Side-chain substitutions in an antibody against a LytTR family protein

The surface this antibody covers is a patchwork of strands and loops, with a little helix, that mixes aromatic rings, histidines, prolines and charged groups. It belongs to a LytTR family transcriptional regulator DNA-binding domain-containing protein from Phocaeicola plebeius. Nothing here has been measured: every structure and every effect on binding comes from a predictive model.

Target sequence: MGNLRVLHSNHIGYFKYISTKKSWEIALTDGSFVRLKGNLRAKNLCAYNDRFIQIHQSYIINIQYLCMIQNNHCIMYPPFHHIYELCISQKYKRELTAYFYQF

Starting antibody Fv: VH: QVQLQQSGPGLVKPSQTLSLTCGISGDSITSPYTAWNWLRQSPSRGLEWLGRTIYFSSWINDYAVSMKSRITINPDTSRNQFSLQLNSVTPEDTAVYYCAREHIKKTETGYEPEMVWGRGTLVTVSS VL: QSVLTQPPSASGTPGQRVTISCSGSSSLSDHPVINWYQQVPGKPPKLLIYYTSKRPSGVSDRFSGSKSGTSASLAISGLQSEDEADYYCEAFDLSIRTTVFGGGTKLTVL

Co-folded model of the target and the binder:
Amino acid sequence: MGNLRVLHSNHIGYFKYISTKKSWEIALTDGSFVRLKGNLRAKNLCAYNDRFIQIHQSYIINIQYLCMIQNNHCIMYPPFHHIYELCISQKYKRELTAYFYQF
Amino acid sequence: QVQLQQSGPGLVKPSQTLSLTCGISGDSITSPYTAWNWLRQSPSRGLEWLGRTIYFSSWINDYAVSMKSRITINPDTSRNQFSLQLNSVTPEDTAVYYCAREHIKKTETGYEPEMVWGRGTLVTVSS
Amino acid sequence: QSVLTQPPSASGTPGQRVTISCSGSSSLSDHPVINWYQQVPGKPPKLLIYYTSKRPSGVSDRFSGSKSGTSASLAISGLQSEDEADYYCEAFDLSIRTTVFGGGTKLTVL
Repeated sequence: MGNLRVLHSNHIGYFKYISTKKSWEIALTDGSFVRLKGNLRAKNLCAYNDRFIQIHQSYIINIQYLCMIQNNHCIMYPPFHHIYELCISQKYKRELTAYFYQF
Repeated sequence: QVQLQQSGPGLVKPSQTLSLTCGISGDSITSPYTAWNWLRQSPSRGLEWLGRTIYFSSWINDYAVSMKSRITINPDTSRNQFSLQLNSVTPEDTAVYYCAREHIKKTETGYEPEMVWGRGTLVTVSS
Repeated sequence: QSVLTQPPSASGTPGQRVTISCSGSSSLSDHPVINWYQQVPGKPPKLLIYYTSKRPSGVSDRFSGSKSGTSASLAISGLQSEDEADYYCEAFDLSIRTTVFGGGTKLTVL
């Protein structure tokens, strides 16, 4: 996947799985979206950088931008502070709670 | 199309609470991708962000660190408005206060921000 | 302490290109996003540049933004009399976990 190889991790806010396209999409700090090839899976993306943490079957966040967790929502720093879809599913809740308490 | 109507007193005595209201027409206060901000502007301190409220299935408030001990932003869905309360004011709180709608439009290629500001309300803190 | 520093004034003649700087420290290096606002006297600020270099719909392409290291720049080409206004940069400052504005630059068109 050429686009992921050239992107610096500090420009990546989160990944969203697009079920109709069967692929992951990156939300970047410049407000743009970048679609990845359909053969990439969540574990491949999380292996790219230890700051990429899966919170939901359809969402992976860059914790560099994580501001707080409230009511199972990941509230992000600007420019991602409007993004309301970053909900934590029960499968991933325990891991993120432990990470949040480390800070 | 979206308009913000500000209201509230223009004169407040020191140590009292400043209260302002921002009414919204042309949009719902629970609209997704939308943050409802309060800011202020004075000659001595310039432009300052005070805080915001956002609806993510429940209300999420975020305040400037310097203001956290004195500020409350209250959304009111039944009246489609949001208010600012600032406690224990001093003359340094004299400013023009603005409410602002900060919205992002999601497109196929990315996010496109838009802003709508209220007209501003001068609040003078004086005995 | 992270403070966004702008020159208090700038000037140019019609048709010229003017740049307005916005200097920070680690806050600009750590967060890649700078926004710019234009304020005509007596009116509220208006969003001019977002995501460092992008323009909202309805903003002239004479306005452009850029960032390098701890410094950001707003450029106005083909200067016009209606560009006479105050200009503010804005960024999220991670060290104090809040949004901050520069002190503003008064642009005079001679």

Numbering runs sequentially along each chain, without an antibody numbering scheme. At the start, the heavy chain covers target H81 through E85 and the strand around I75, while its third binding loop, CDR-H3, also reaches target G31 and F33. The light chain lies over target T29 to G31 and Y77 to P79. Each variant is built from, and compared with, the best design so far, called the baseline.

After heavy-chain Y111N and light-chain F92Y, binding is predicted to deteriorate. Heavy-chain Y111 hydrogen bonds to target Y14, pairs backbone to backbone with G31 and rests against F33 and I83, whereas asparagine only grazes F33. The new light-chain tyrosine keeps phenylalanine's contacts with target Y77 and P78, so the lost heavy-chain ring is the likelier cause.

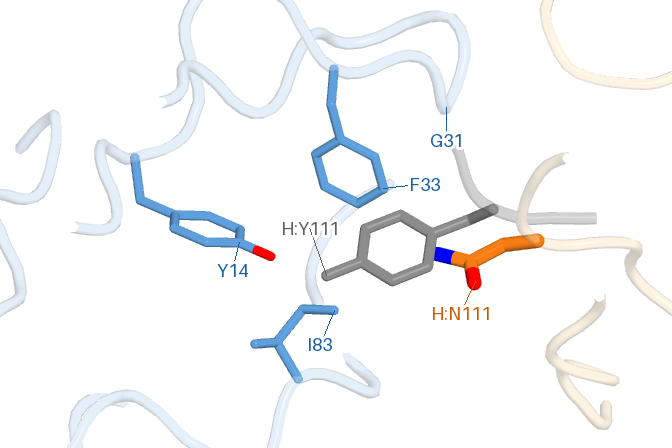
Heavy-chain Y111N beside target Y14, G31, F33 and I83, with the old side chain gray, the new one orange and target residues blue. Only one of the repeated predictions is pictured each time, with dashes for its possible hydrogen bonds; the text follows the consensus of the predictions, so the two can differ.

Light-chain Y51W and F92L probably leave the antibody binding less tightly. It adopts a different pose: tyrosine at position 51 lies over target D30, G31 and P79, but tryptophan meets C67, Y77, P78 and H81. Leucine at 92 makes no lasting contact. With the whole antibody repositioned, the two effects cannot be separated.

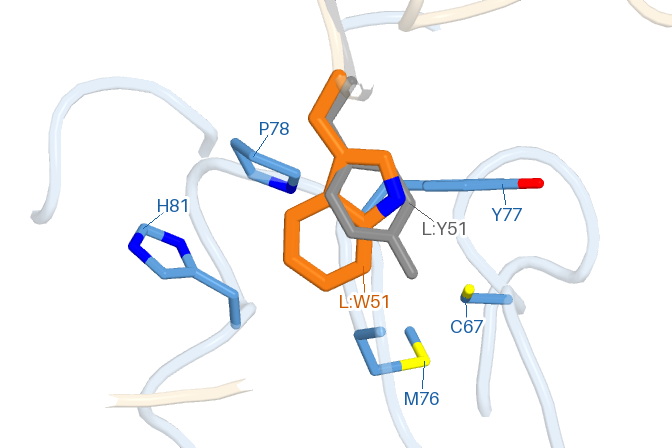
Light-chain Y51W near target C67, M76, Y77, P78 and H81, with the old binder overlaid on the new pose.

Once heavy-chain R52Y and S58L are introduced, the antibody becomes a weaker binder in the model. Tyrosine leans on target H81 as arginine does, but leucine has no hydroxyl to continue serine's hydrogen bond to target N71. Heavy-chain Y33 also loses its bond to target E85, so the cost may be spread across several sites.

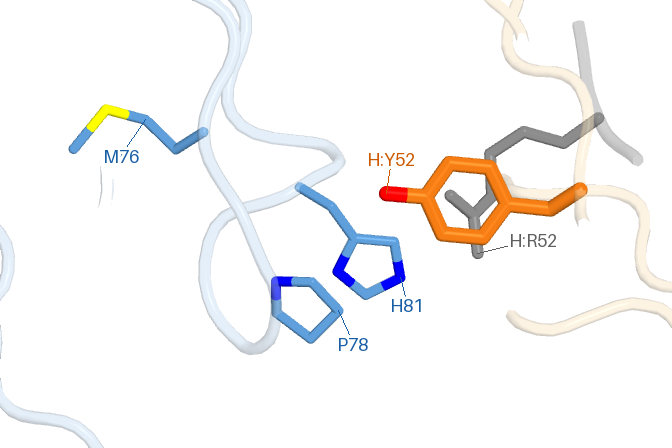
Heavy-chain R52Y near target M76, P78 and H81.

With heavy-chain P32R and light-chain V33P in place, the target is predicted to be engaged better than by the baseline. Arginine keeps proline's contact with target Y84 and adds a hydrogen bond, which a proline side chain cannot make. The light-chain proline touches target T29 and P79 just as valine does, and may stiffen its loop. Elsewhere, the backbone of heavy-chain W59 gains a bond to target Q70. Both substitutions enter the baseline.

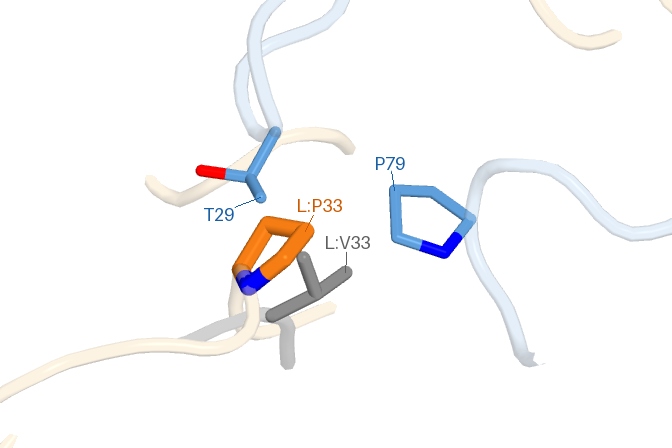
Light-chain V33P beside target T29 and P79.

For heavy-chain F56Y with G110R, the computed verdict is worse binding. Tyrosine adds hydrogen bonds to the backbone of target I83 and Y84 but gives up phenylalanine's contacts with H73 and H82. Arginine settles against target S32, which glycine only brushes. Meanwhile, light-chain bonds to target D30 and Y77 disappear, suggesting that local gains come at the expense of the wider fit.

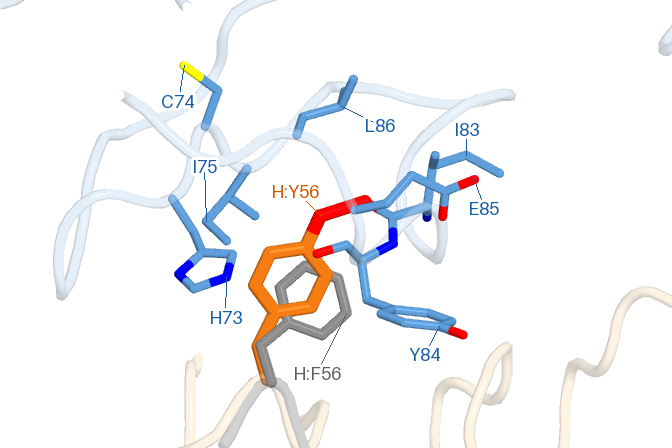
Heavy-chain F56Y among target H73, C74, I75, I83, Y84, E85 and L86.

Together, heavy-chain I60V and K106R raise predicted affinity. Valine stays on target I75 and exchanges Q70 for M68, while heavy-chain S58 gains a hydrogen bond to target Q70. Like lysine, arginine lies against target F33 and near the positive K16, but it also forms a salt bridge with E25. Its longer reach and broad charged tip plausibly help, although valine may contribute too. The baseline takes both.

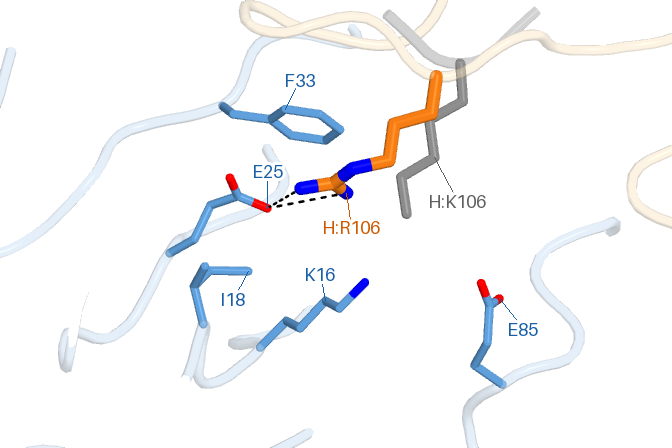
Heavy-chain K106R with target K16, I18, E25, F33 and E85.

Predicted binding deteriorates sharply after light-chain S29D and Y51D. Neither residue at position 29 has a persistent target contact. At 51, tyrosine covers target D30 and G31, while aspartate touches only D30. Removing a ring and placing one negative charge beside another is a reasonable explanation, and heavy-chain Y111 loses its bond to target Y14 as well.

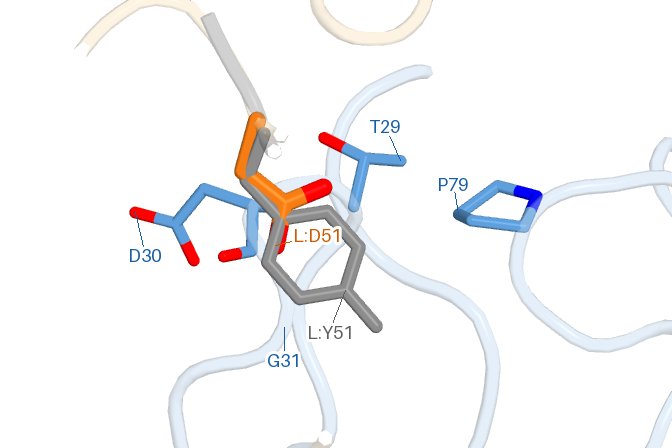
Light-chain Y51D near target T29, D30, G31 and P79.

Heavy-chain F56V and light-chain K54R probably leave the antibody binding about as tightly as before. Valine retains target H73, I75 and Y84 while releasing H82 and I83, and the hydrogen bond to target N71 passes from heavy-chain S58 to S57. The light-chain arginine repeats lysine's bond to the backbone of target D30. A full ring seems unnecessary at heavy-chain position 56, but the baseline is unchanged.

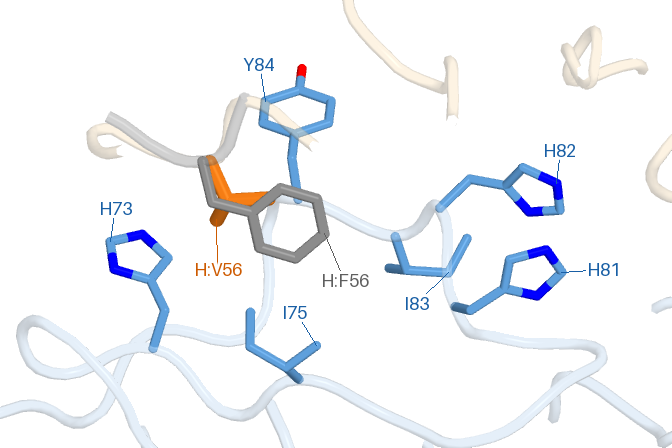
Heavy-chain F56V among target H73, I75, H81, H82, I83 and Y84.

Introducing heavy-chain R32Y and Y111R makes a weaker predicted binder. Tyrosine at 32 touches target Y84 without arginine's hydrogen bond. Arginine at 111 preserves the backbone pairing with target G31 and the contact with F33, but loses Y14 and I83. Heavy-chain T109 also stops pairing with the target backbone, so CDR-H3 may be seated less securely.

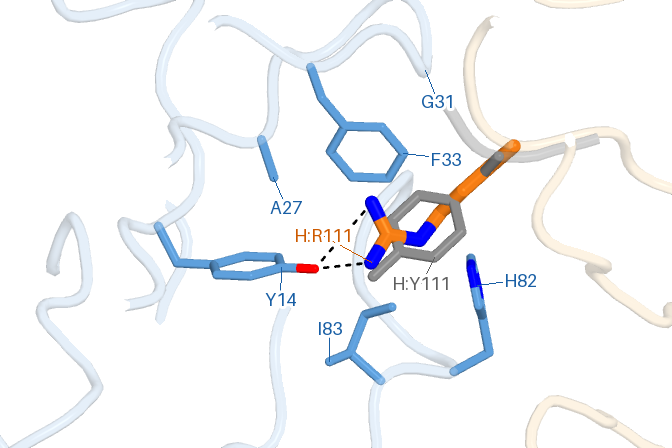
Heavy-chain Y111R near target Y14, A27, G31, F33, H82 and I83.

With heavy-chain I104F and T109G, the modelled antibody engages the target less well than the baseline does. Phenylalanine extends isoleucine's contact with target H82 to include H81, but glycine loses threonine's backbone bond to target F33, and heavy-chain R106 loses its salt bridge. Glycine has the same backbone bonding groups, so its flexibility, or the bulkier ring nearby, probably shifts the loop.

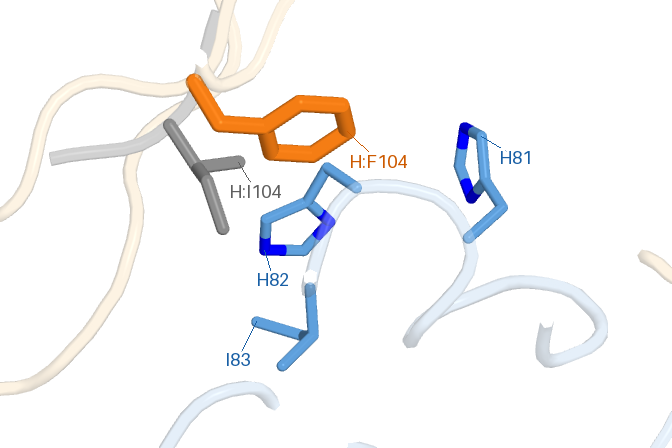
Heavy-chain I104F beside target H81, H82 and I83.

The predicted verdict on heavy-chain R106S with light-chain L94S is much worse binding. Serine at heavy-chain 106 is too short and uncharged to bridge to target E25, and hardly reaches F33. The light-chain serine loses leucine's contact with target Y77. Each chain gives up contact with an aromatic ring, and relieving the like-charge pairing with target K16 apparently does not compensate.

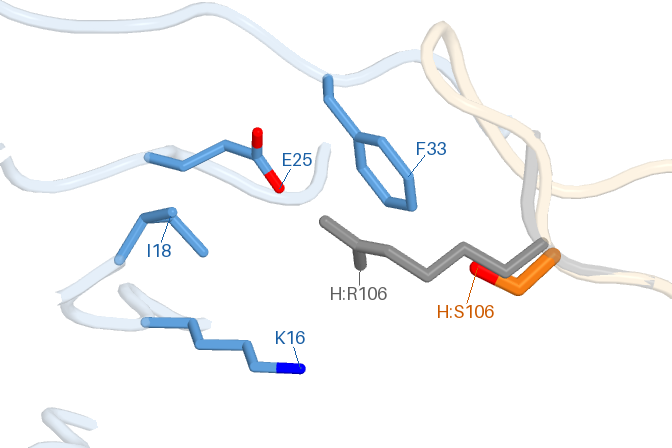
Heavy-chain R106S with target K16, I18, E25 and F33.

Heavy-chain F56V combined with P113L raises the computed affinity. Valine again keeps target H73, I75 and Y84, heavy-chain S57 takes over the bond to target N71, and heavy-chain E102 gains one to target H82. Leucine at 113 only skims target H82, where proline has no consistent contact. Since the same gains appear in the earlier, neutral F56V variant, P113L may matter, perhaps through loop shape, though the contacts do not show how. Both are carried forward.

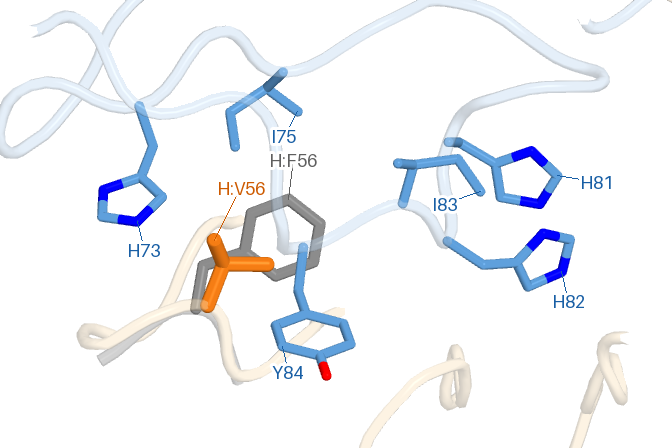
Heavy-chain F56V with target H73, I75, H81, H82, I83 and Y84.

After light-chain Y51I and K54R, modelled binding falls steeply. Isoleucine touches target D30 but loses tyrosine's contact with G31. Arginine bonds to the backbone of target D30, which lysine only grazes in this baseline. K54R appears tolerated in an earlier pair, so suspicion falls on position 51. Isoleucine is uncharged, which suggests that losing the flat ring is costly even without repulsion.

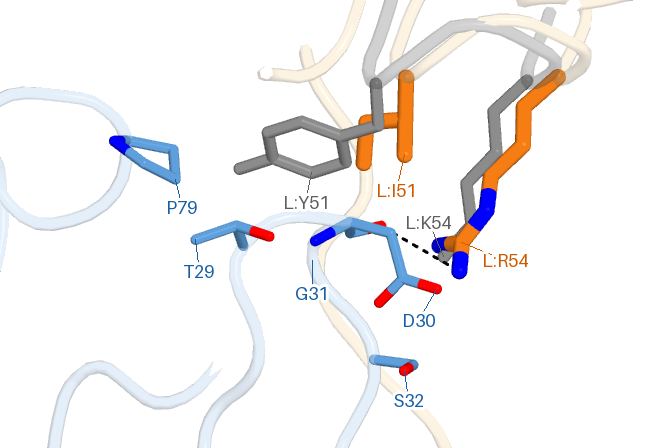
Light-chain Y51I and K54R beside target T29, D30, G31, S32 and P79.

Heavy-chain R52K and light-chain F92P probably leave the antibody binding far less tightly. Lysine preserves arginine's contact with target H81. Proline keeps target P78 but loses phenylalanine's contact with Y77, and light-chain L94 comes away from target Q64. Proline both removes an aromatic surface and restricts the backbone, making it the more plausible cause.

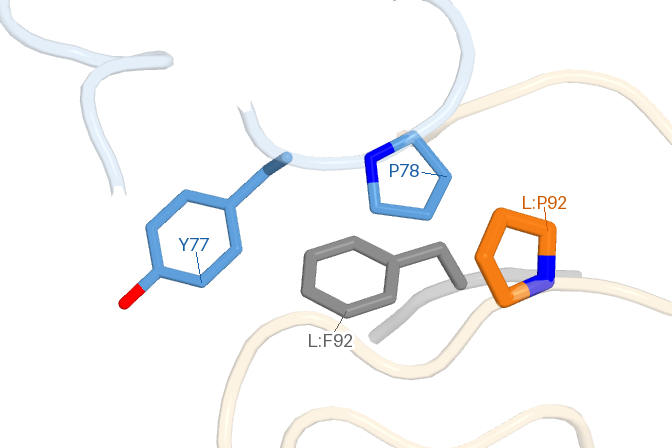
Light-chain F92P beside target Y77 and P78.

Once heavy-chain R106Y and Y111L are introduced, the antibody is expected to be a weaker binder. Tyrosine at 106 contacts target F33 and I83 but forfeits the salt bridge to E25. Leucine at 111 holds on to target G31 and F33 while losing Y14 and I83. Nonpolar contact alone seems a poor replacement for these polar interactions.

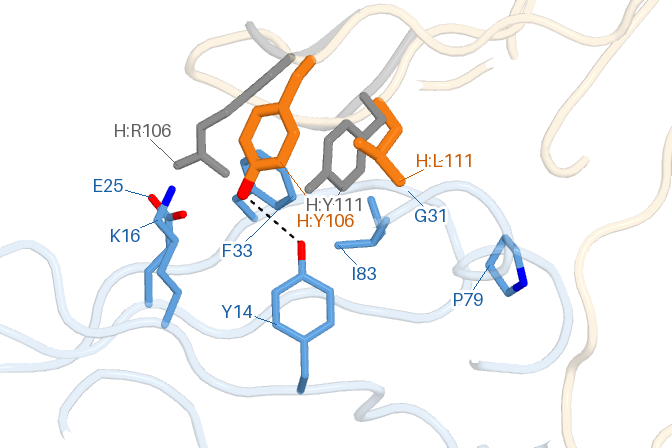
Heavy-chain R106Y and Y111L among target Y14, K16, E25, G31, F33, P79 and I83.

With heavy-chain A35S and I54V in place, predicted engagement roughly matches the baseline. Serine, like alanine, sits at the fringe of target H81 and H82. The shorter valine draws back from target H81, while heavy-chain S57 gains contact with target H73. These modest changes appear to be tolerated, and neither is kept.

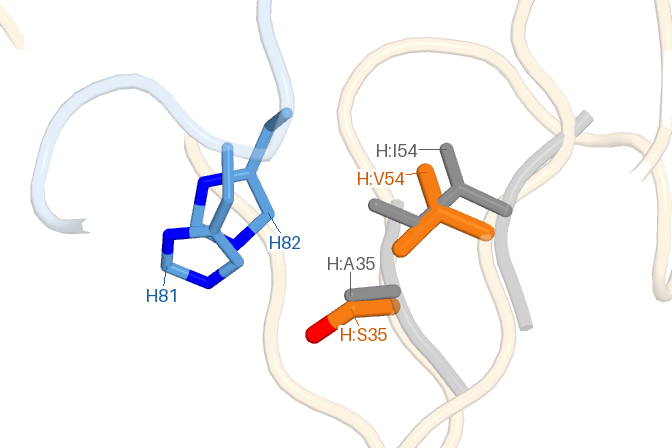
Heavy-chain A35S and I54V near target H81 and H82.

For heavy-chain R106F with light-chain R97S, the model's verdict is worsened binding. The light-chain serine maintains arginine's contact and hydrogen bond with target Y77. Phenylalanine, like tyrosine before it, meets target F33 and I83 without bridging to E25, and heavy-chain Y111 loses its bond to target Y14. This adds to the case for a positive charge at heavy-chain position 106.

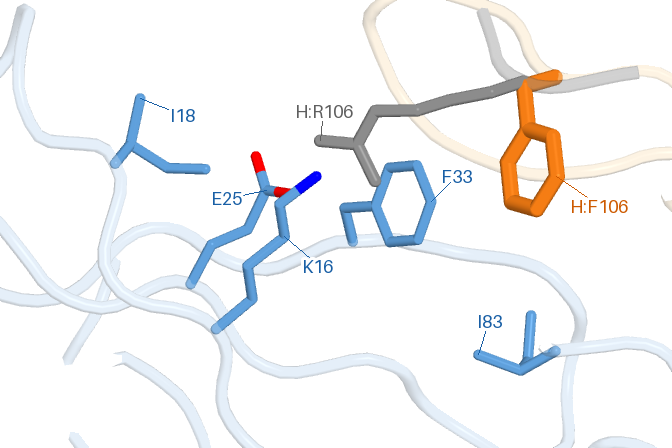
Heavy-chain R106F with target K16, I18, E25, F33 and I83.

Heavy-chain R32K and S58V keep predicted affinity about the same. Lysine stays against target Y84 without arginine's hydrogen bond. Valine touches target N71 in place of serine's bond to Q70, and heavy-chain W59 also loses its bond to that glutamine. New contacts from heavy-chain I54 and V60 may compensate, so these hydrogen bonds look dispensable. The baseline stands.

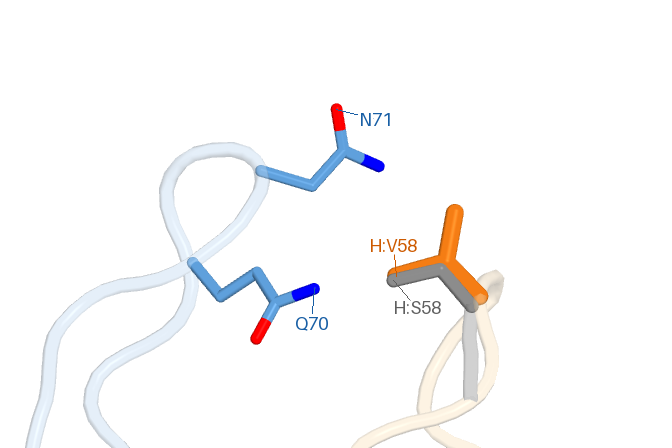
Heavy-chain S58V beside target Q70 and N71.

The best design overall carries heavy-chain P32R, F56V, I60V, K106R and P113L, together with light-chain V33P. It is predicted to bind far better than the starting antibody, and its interface is modelled with confidence.

Final antibody Fv: VH: QVQLQQSGPGLVKPSQTLSLTCGISGDSITSRYTAWNWLRQSPSRGLEWLGRTIYVSSWVNDYAVSMKSRITINPDTSRNQFSLQLNSVTPEDTAVYYCAREHIKRTETGYELEMVWGRGTLVTVSS VL: QSVLTQPPSASGTPGQRVTISCSGSSSLSDHPPINWYQQVPGKPPKLLIYYTSKRPSGVSDRFSGSKSGTSASLAISGLQSEDEADYYCEAFDLSIRTTVFGGGTKLTVL

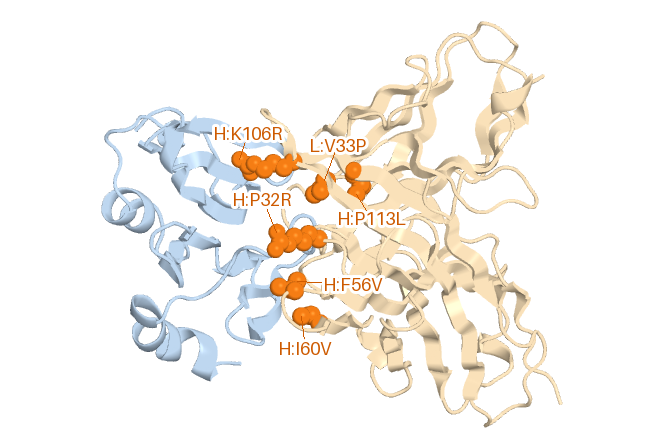
The final complex, with the target pale blue, the binder pale orange and side chains that differ from the start shown as orange spheres.

Because the substitutions come in pairs, what this target wants at any single position remains an inference. The predictions favor a CDR-H3 that pairs with the backbone of target G31 and F33, with tyrosine at heavy-chain 111 reaching target Y14 and I83, and arginine at heavy-chain 106 bridging to target E25. On the light chain, they favor tyrosine at 51 over target D30 and G31, phenylalanine at 92 against target Y77 and P78, and leucine at 94 beside target Y77.

Around target I75, compact nonpolar residues at heavy-chain 56 and 60 suffice, and a long, positive side chain at heavy-chain 32 suits target Y84. Heavy-chain Y33 and E102 supply hydrogen bonds to target E85, H81 and H82, but are never varied. The predictions argue against replacing the rings at heavy-chain 111 and light-chain 51 or 92, placing an acid beside target D30, removing the charge at heavy-chain 106, or adding local contacts at the expense of the fit elsewhere.